Nanobody design against alkylmercury lyase

The target was alkylmercury lyase from Actinomycetes, possibly a single domain of it: MEIELAVVPDCPNAEAARQVLRQALAEIELDGAALVTRVVSSEAEAREIGFVGSPSIRFNGQDPFVEPGQQVGLSCRMYRTPAGLRGVPGVQAVRQALLDALTAESP

The starting nanobody, numbered sequentially like the target and not by an antibody scheme, was: QVQLVESGGGLVQAGGSLRLSCAASRSVLSKYLIGWYRQAPGKQRELVADITRGGNTFYADSVKGRFTIARDNAKNTAYLQMNSLKPEDTAVYYCNAINLDRPGNNLWGQGTQVTVSS

In silico complex, binder last:
Amino acid sequence: MEIELAVVPDCPNAEAARQVLRQALAEIELDGAALVTRVVSSEAEAREIGFVGSPSIRFNGQDPFVEPGQQVGLSCRMYRTPAGLRGVPGVQAVRQALLDALTAESP
Amino acid sequence: QVQLVESGGGLVQAGGSLRLSCAASRSVLSKYLIGWYRQAPGKQRELVADITRGGNTFYADSVKGRFTIARDNAKNTAYLQMNSLKPEDTAVYYCNAINLDRPGNNLWGQGTQVTVSS
């Protein structure tokens, strides 16, 4: 499992996103997993990886939170959570996305 | 080769109980995060409950307080106790096991039907 946090330079939500991701990993006892941070600083890079805004969480190169109509770019991103719109996804949503990625992997 | 076999499904009246079992073919289940998923006709498969190697449990909101997941590593078996069953719980229930030390090594059972009549 490759786990990546993609952000724009100086993203104000980067640390909050990292903590949500670490908490989700800890809840399933995968807290020893390596987390790679990627800084996306150009439109060309955003197009190359399908980056739809900062912060993005990616499992095996795939962003589980991409919605229809979202566009590639260096913009700030909002997530719907039970507590309303936030700059990071909720821990339970990340936990579920992580399990979905683990159960979809082929040998 | 580890295989998972579910059992304990069946037809039950609303308000009743069933206990599902998931037995592994080898004595290695203690290494796995174990989950129960369900899929009703025309719906996507959904997580019902899971239990970590350390015994920490998680439940979907729709089953909290009614369902209990447990593992018995000595018997190499996991269980889902389902109480206060509702017609909305009607689905095929699948056992899943993930070896967190070996990414990509996850196991699925064949599924067991649970039907809850009104």
């Amino acid at each position: 499992m490759e786990i990546e946090l993609a952000v724009v330079p100086d993203c104000p939500n980067a640390e909050a996103a990292r903590q949500v991701l670490r908490q989700a990993l800890a809840e399933i006892e995968l807290d020893g997993a390596a987390l790679v941070t990627r800084v996306v600083s150009s439109e060309a890079e955003a197009r190359e990886i399908g980056f739809v805004g900062s912060p993005s969480i990616r499992f095996n190169g795939q962003d589980p939170f991409v919605e229809p109509g979202q566009q590639v770019g260096l913009s700030c991103r909002m997530y719907r959570t039970p507590a309303g719109l936030r700059g990071v996804p909720g821990v339970q949503a990340v936990r579920q996305a992580l399990l979905d990625a683990l159960t979809a992997e082929s040998p | 080769q580890v295989q998972l076999v579910e059992s304990g499904g069946g037809l039950v009246q609303a308000g009743g109980s069933l206990r599902l079992s998931c037995a592994a073919s080898r004595s290695v289940l203690s290494k796995y995060l174990i989950g129960w998923y369900r899929q009703a006709p025309g719906k996507q498969r959904e997580l019902v409950a899971d239990i970590t190697r350390g015994g920490n449990t998680f439940y979907a909101d729709s089953v909290k307080g009614r369902f209990t997941i447990a593992r018995d590593n000595a018997k190499n078996t996991a269980y889902l106790q389902m109480n206060s069953l509702k017609p909305e719980d009607t689905a095929v229930y699948y056992c899943n096991a993930i070896n967190l030390d070996r990414p990509g090594n996850n196991l699925w059972g064949q599924g067991t039907q649970v039907t809850v009549s009104s």

All structures and changes in binding described here were computed predictions, and none was measured.

Round 1. Modeling suggested that, upon Asp50→Phe and Arg53→Gln in CDR2, the binder lost affinity relative to the starting design. Asp50 had formed a salt bridge with target Arg95, while Arg53 had only grazed target Glu29. The variant could not be placed reliably on the target. Removing the charge that paired with Arg95 was a plausible cause, although the two substitutions were not separated.

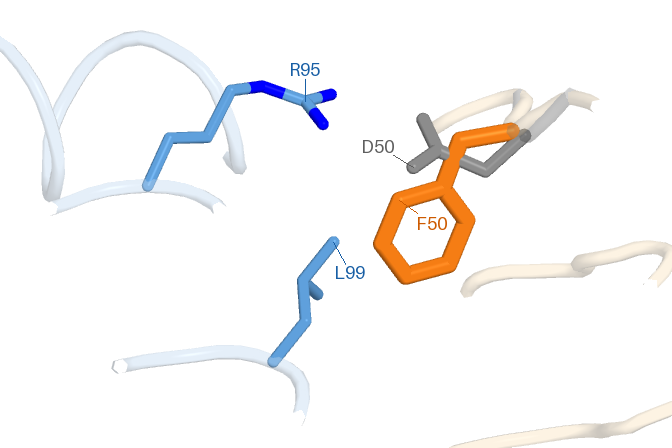
Asp50→Phe laid onto the earlier design's pose near target Arg95 and Leu99, with the old side chain gray, the new one orange and target residues blue. The close-ups each come from a single predicted structure, whose polar contacts are dashed; the discussion ignores those that don't recur across predictions.

Round 2. The Asp50→Glu variant was predicted to bind far less tightly than the starting design. Glutamate kept the negative charge and added just one methylene, yet no dependable binding mode emerged. Charge alone was apparently not enough, and the salt bridge to target Arg95 may have needed the shorter reach of aspartate.

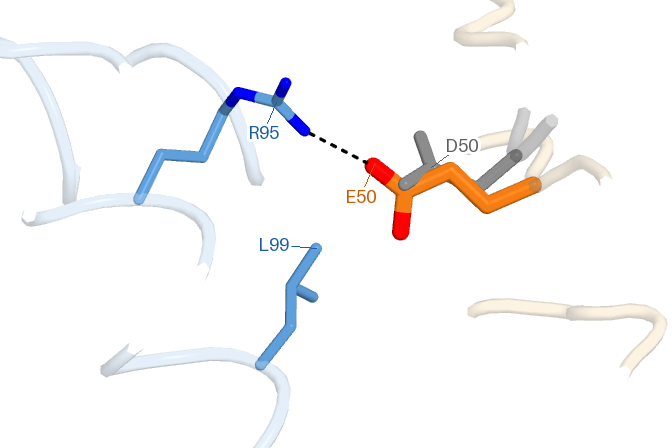
Asp50→Glu, with target Arg95 and Leu99.

Round 3. With Gly104→Ser applied in CDR3, predicted binding was maintained. The glycine backbone had hydrogen-bonded to target Glu105, which the serine only brushed. Around target Glu29, the binder lost a hydrogen bond from Asn56 but gained one from the Arg53 backbone, along with packing from Leu100. These changes seemed to cancel, and the starting design was kept.

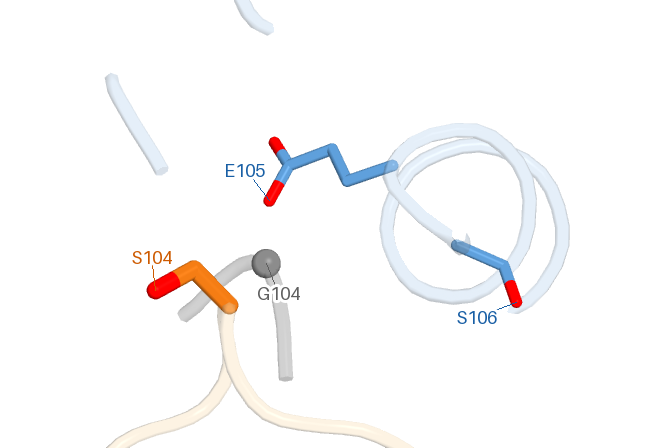
Gly104→Ser, with target Glu105 and Ser106.

Round 4. Applied to the starting design, Thr52→Val in CDR2 favored binding in the model and was carried forward. Threonine had rested against target Ile28 and Glu29 and hydrogen-bonded to the latter; valine kept the packing without the bond. Binder Asn56 also let go of Glu29, but Arg53 now engaged it through a backbone hydrogen bond and a salt bridge. A methyl in place of the hydroxyl probably suited the nonpolar Ile28 and let the loop settle better around Glu29.

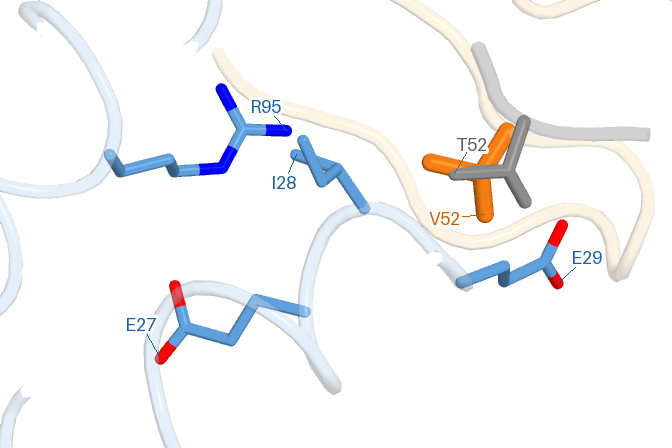
Thr52→Val, with target Glu27, Ile28, Glu29 and Arg95.

Round 5. The binder carrying Phe58→Asn in CDR2 outperformed the best design so far in predicted binding, and the substitution was kept alongside Val52. The phenyl ring had lain against target Gln92 and Arg95. Asparagine stayed in contact with Arg95 and added a hydrogen bond to Gln92. This stretch of target helix is polar, so a small amide was likely a better partner than an aromatic ring.

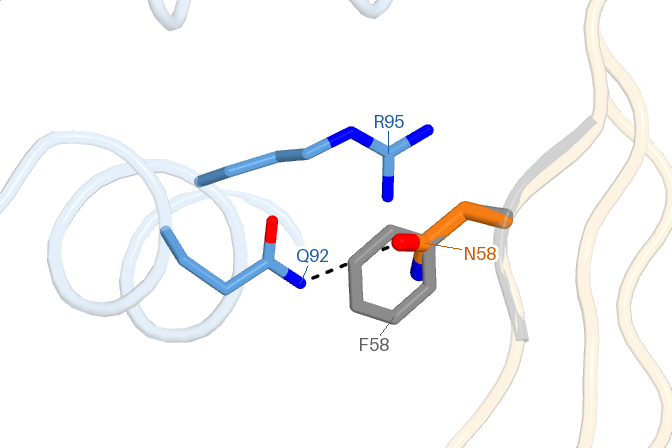
Phe58→Asn, with target Gln92 and Arg95.

Round 6. The computed affinity conferred by Asp101→Ser in CDR3 roughly equaled that of the best design so far. Neither residue made a lasting contact with the target, which probably explained the indifference. A hydrogen bond from binder Asn106 to the backbone of target Leu102 disappeared at no evident cost. The substitution was not adopted.

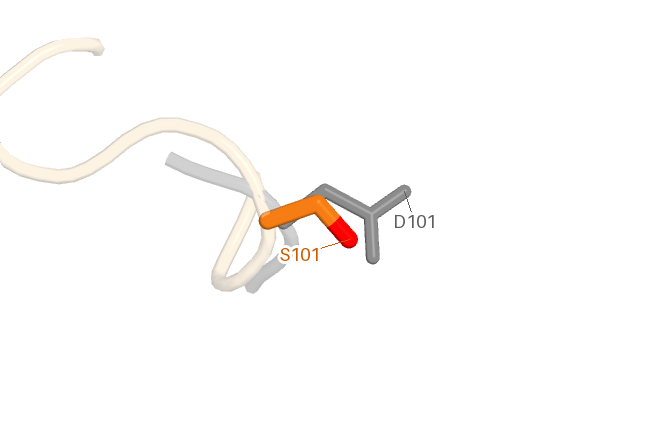
Asp101→Ser, with no target residue close enough to be drawn.

Round 7. Upon Arg53→Tyr in CDR2 and Gly104→Asn in CDR3, modeling suggested that the binder lost affinity, and both were dropped. Tyr53 kept the backbone hydrogen bond to target Glu29 but could not supply the salt bridge. Asn104 bonded to the backbone of target Met1, whereas glycine had just brushed target Glu105. Binder Arg45, Tyr94 and Pro103 found new contacts, but Leu33, Leu47 and Asn106 came away from target Leu99, Gln96 and Thr103, respectively. The lost charge pair or the looser hold on that helix could have been responsible.

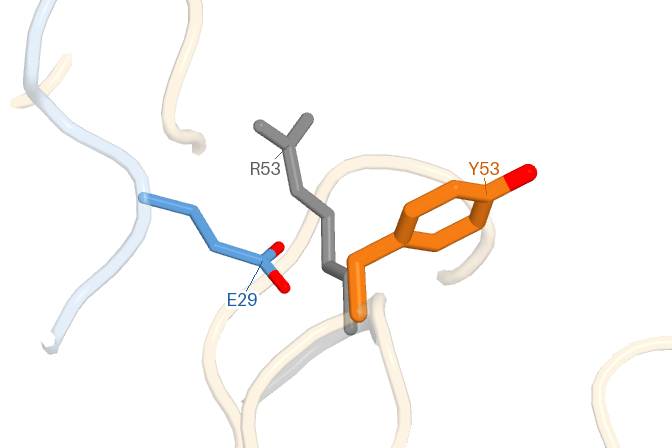
Arg53→Tyr, with target Glu29.

Round 8. The variant with Val52→Thr in CDR2 and Asn106→Glu in CDR3 was predicted to bind far less tightly than the best design so far, and was discarded. Threonine regained its hydrogen bond to target Glu29 but lost contact with Ile28, and the binder's Arg53 backbone released Glu29. Glu106 still lay against target Thr103 but lacked asparagine's bond to the backbone of target Leu102, as expected of a carboxylate with no hydrogen to donate. Despite new contacts from binder Pro103 and Gly104, Leu33 and Leu47 again left the target helix. This round could not apportion the loss between the substitutions.

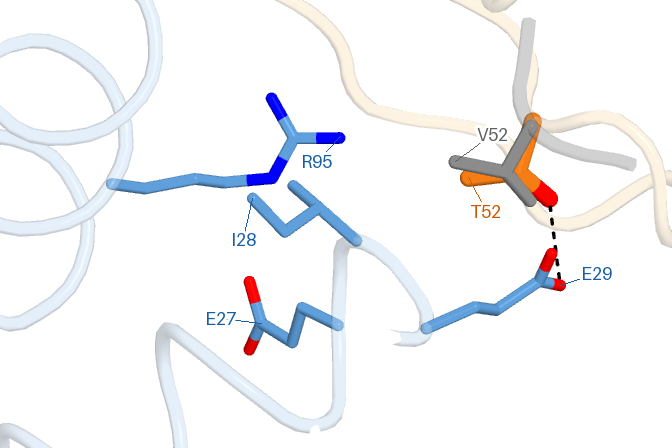
Val52→Thr, with target Glu27, Ile28, Glu29 and Arg95.

Round 9. With Leu33→Met applied in CDR1, binding was expected to hold steady. Methionine covered target Ile28 and Leu99 as leucine had, while packing against target Leu102 passed from binder Ile98 to Leu100. A flexible nonpolar side chain of similar size seemed to serve this hydrophobic patch equally well, and leucine stayed.

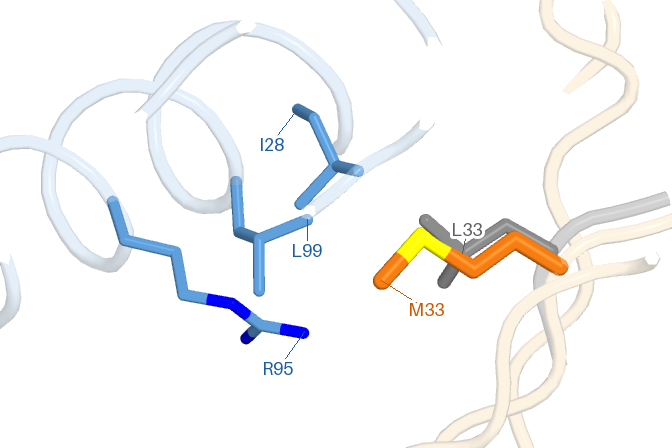
Leu33→Met, with target Ile28, Arg95 and Leu99.

Round 10. Applied to the best design so far, Asn58→Asp in CDR2 and Asn96→Lys in CDR3 strongly disfavored predicted binding. Binder Asn58 had hydrogen-bonded to target Gln92 and leaned on Arg95, while binder Asn96 had scarcely reached target Thr103. Both neutral amides became charged, but the modeled complex was too uncertain to show what either new residue did. Neither was kept.

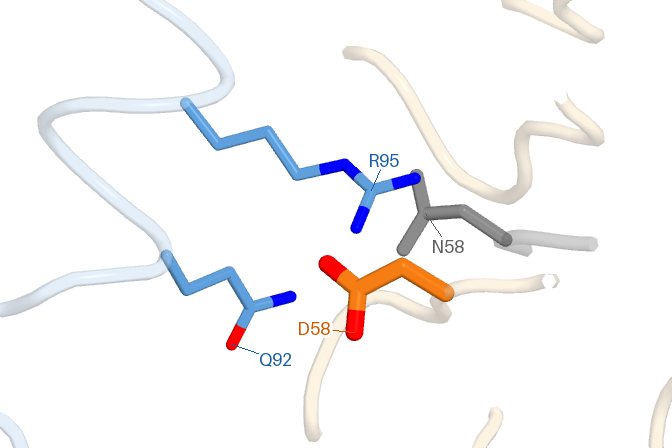
Asn58→Asp, with target Gln92 and Arg95.

Round 11. The binder carrying Pro103→Trp in CDR3 underperformed the best design so far in modeled binding. Proline had sat lightly against target Leu102 and Glu105, whereas tryptophan lay against target Met1. Contact with a chain terminus may have been worth little, and the loop may have missed the rigidity of proline, which was retained.

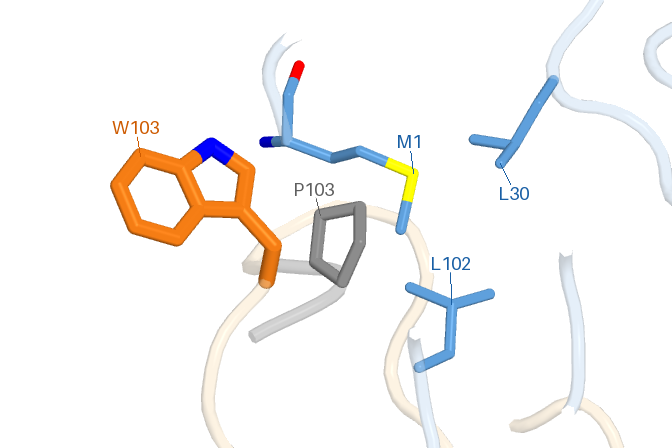
Pro103→Trp, with target Met1, Leu30 and Leu102.

Round 12. The predicted affinity with Gly54→Met in CDR2 was level with that of the best design so far. The backbone hydrogen bond to target Glu29 survived, and the new side chain also rested on that residue. There was evidently room for it, but a nonpolar chain against a charged glutamate probably added little. Glycine stayed.

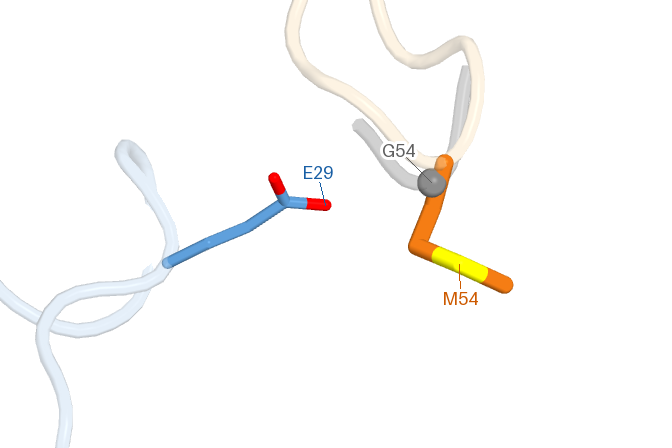
Gly54→Met, with target Glu29.

Round 13. Modeling suggested that, upon Asn58→Asp alone, the binder lost affinity, so asparagine remained. Aspartate kept the hydrogen bond to target Gln92 and the packing against Arg95, and even added a salt bridge to Arg95, so the local contacts did not explain the result. Binder Asp50 already paired with that arginine, and a second carboxylate may not have repaid the cost of shedding its water. Farther away, binder Asn106 lost its packing against target Thr103. The larger drop in round 10 suggested that Asn96→Lys had done additional harm.

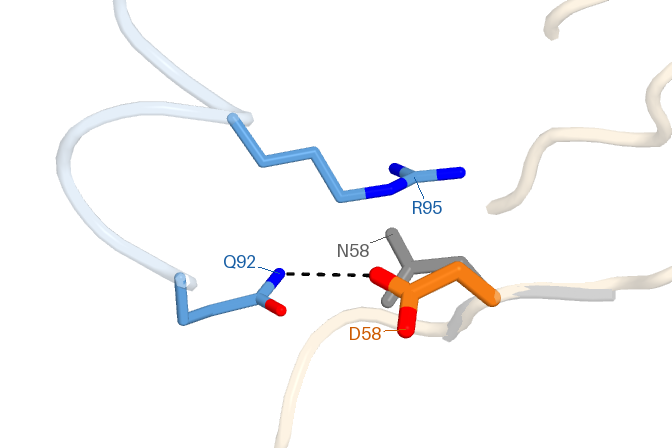
Asn58→Asp, with target Gln92 and Arg95.

Round 14. The Leu33→Phe variant was computed to bind less tightly than the best design so far and was set aside. The ring still met target Ile28 and Leu99, but binder Ile98 lost its packing against target Leu102, and Asn106 lost its hydrogen bond to that residue's backbone. Since methionine had been tolerated, the likely problem was a bulky, rigid ring disturbing the fit of the neighboring CDR3.

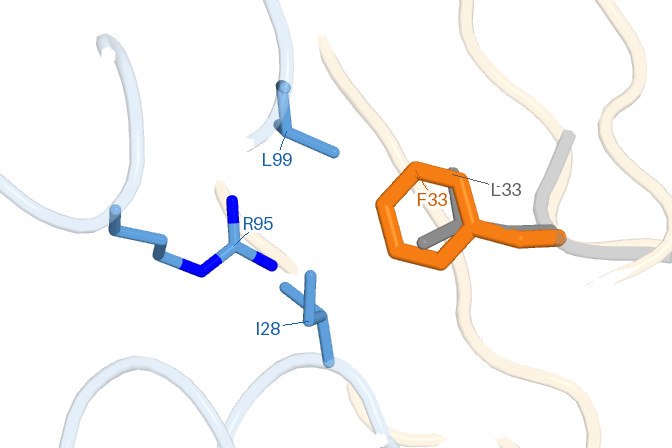
Leu33→Phe, with target Ile28, Arg95 and Leu99.

Round 15. With Val52→Thr applied by itself, predicted binding was reduced, and valine stayed. Threonine hydrogen-bonded to target Glu29 but gave up Ile28, and binder Arg53 lost both its backbone hydrogen bond and its salt bridge to Glu29. This mirrored round 4 and supported the idea that valine helped position its neighbor. The loss was smaller than in round 8, which implied that Asn106→Glu had contributed there.

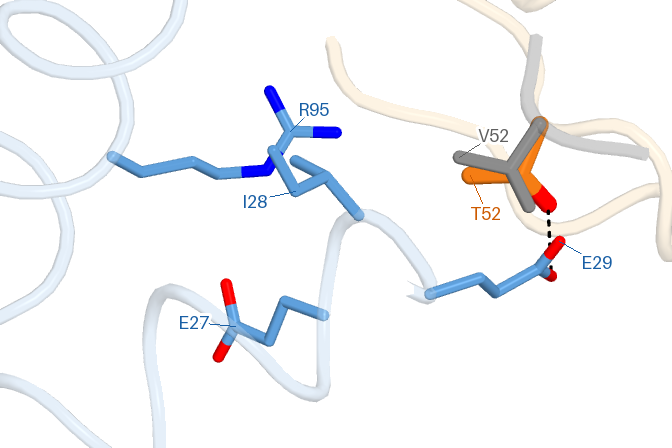
Val52→Thr, with target Glu27, Ile28, Glu29 and Arg95.

Round 16. Applied to the best design so far, Leu100→Lys in CDR3 disfavored binding in the model and was not kept. By this stage leucine only skimmed target Ile28, Glu29 and Leu30. Lysine stayed just as loosely near the last two and formed no salt bridge. Binder Arg53 lost its own salt bridge to Glu29 and Asn106 its packing against target Thr103, losses that new contacts from binder Arg45 and Pro103 apparently did not offset. A charged tip was probably also a poor match for target Leu30.

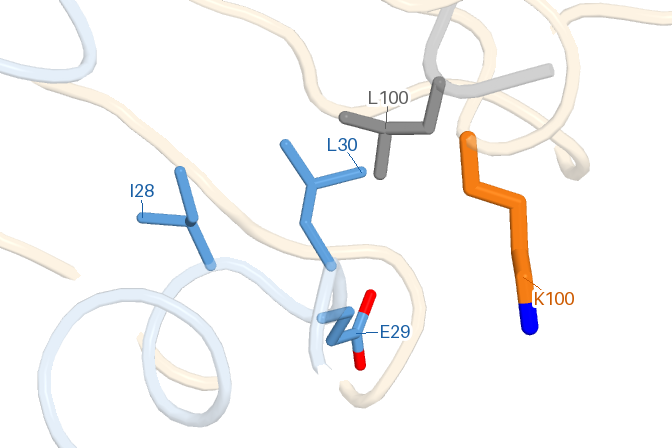
Leu100→Lys, with target Ile28, Glu29 and Leu30.

Round 17. The predicted affinity conferred by Leu100→Val and Asn105→Asp, both in CDR3, exceeded that of the best design so far, and both were carried forward. Where leucine had made only glancing contact, valine nestled against target Leu30 and Leu102. Binder position 105 had no stable target contact before or after. Binder Arg53 gained a hydrogen bond to the backbone of target Glu29, while Asn106 lost its bond to target Leu102 and Trp108 left target Thr103. A snugger fit of the compact valine was the simplest reading, but neither substitution was tested alone.

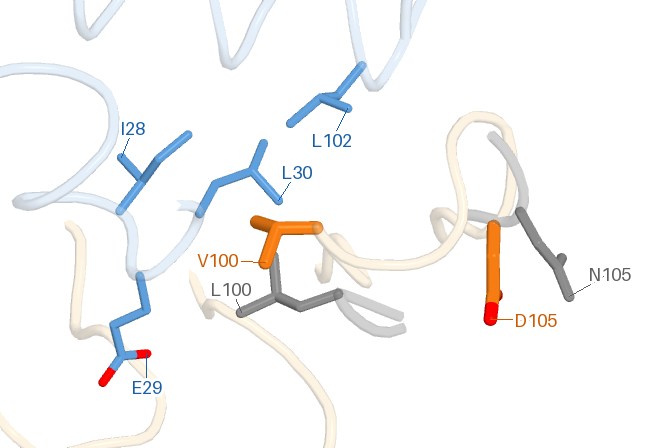
Leu100→Val and Asn105→Asp, with target Ile28, Glu29, Leu30 and Leu102.

Round 18. The binder carrying Ile98→Glu in CDR3 fell far short of the best design so far in predicted binding. Isoleucine had sat against Leu99, Leu102 and Thr103 on the target helix, and with glutamate no convincing complex formed. Pressing a carboxylate onto this largely nonpolar surface would be expected to cost both packing and hydration. Isoleucine was retained.

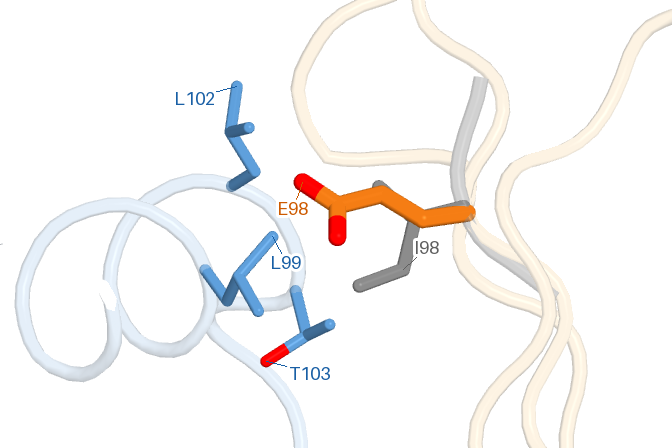
Ile98→Glu laid onto the earlier design's pose, with target Leu99, Leu102 and Thr103.

Round 19. The computed affinity with Asn58→Asp, now in the binder containing Val100 and Asp105, trailed that of the best design so far by a wide margin. Aspartate again formed a salt bridge with target Arg95, but this time the hydrogen bond to target Gln92 was lost. The binder shifted on the target, and its Val100 and Pro103 came away from target Leu102. The extra charge pair seemed to come at the expense of the overall fit, and asparagine was kept.

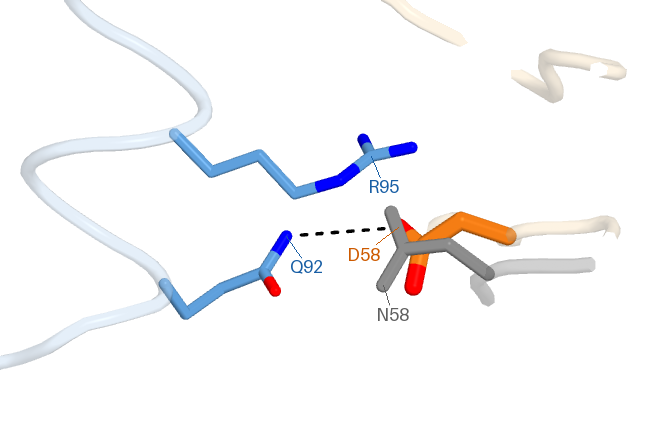
Asn58→Asp, with target Gln92 and Arg95.

The best design overall came from round 17, carried Thr52→Val, Phe58→Asn, Leu100→Val and Asn105→Asp, and was predicted to bind far better than the start, with moderate confidence in its modeled interface. Its sequence was: QVQLVESGGGLVQAGGSLRLSCAASRSVLSKYLIGWYRQAPGKQRELVADIVRGGNTNYADSVKGRFTIARDNAKNTAYLQMNSLKPEDTAVYYCNAINVDRPGDNLWGQGTQVTVSS

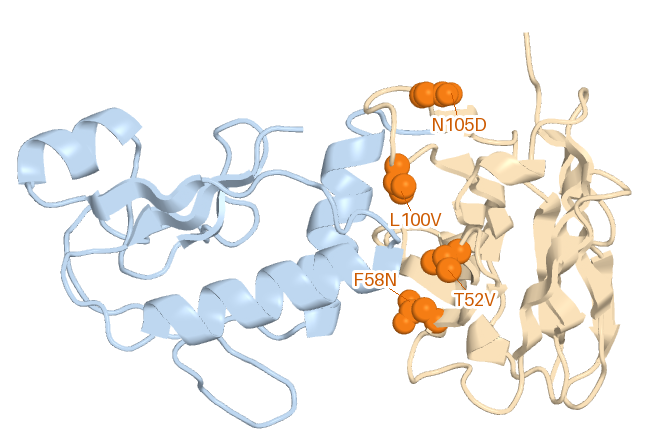
The whole final complex, with the target pale blue, the binder pale orange and the side chains that differ from the start as orange spheres.

Taken together, the predictions favored a binder that covered the target's hydrophobic patch of Ile28, Leu30, Leu99 and Leu102 with moderately sized nonpolar side chains. That meant leucine or methionine at binder position 33, isoleucine at 98 and valine at 100, the last tested only together with Asp105. In the final model, binder Pro103, Gly104 and Asn106 held the end of the target helix at Leu102 and Thr103, and framework Tyr37 and Leu47 met target Gln96.

Around that patch, the predictions favored closely matched polar partners. Target Arg95 was best served by the short carboxylate of binder Asp50, and target Gln92 by the neutral amide of Asn58. Target Glu29 was held by the charge of binder Arg53 and the backbones of positions 53 and 54, an arrangement that worked better with valine than with threonine at 52. Serine at binder position 101 or 104 and methionine at 54 were tolerated without benefit.

The predictions argued against glutamate at binder position 98 or lysine at 100, large aromatic rings at 33 or 103, a longer acid at 50 and a second acid beside target Arg95 at 58. On less direct evidence, they also disfavored lysine at binder position 96 and glutamate at 106. An added hydrogen bond or salt bridge did not improve predicted binding when it came with a poorer fit elsewhere.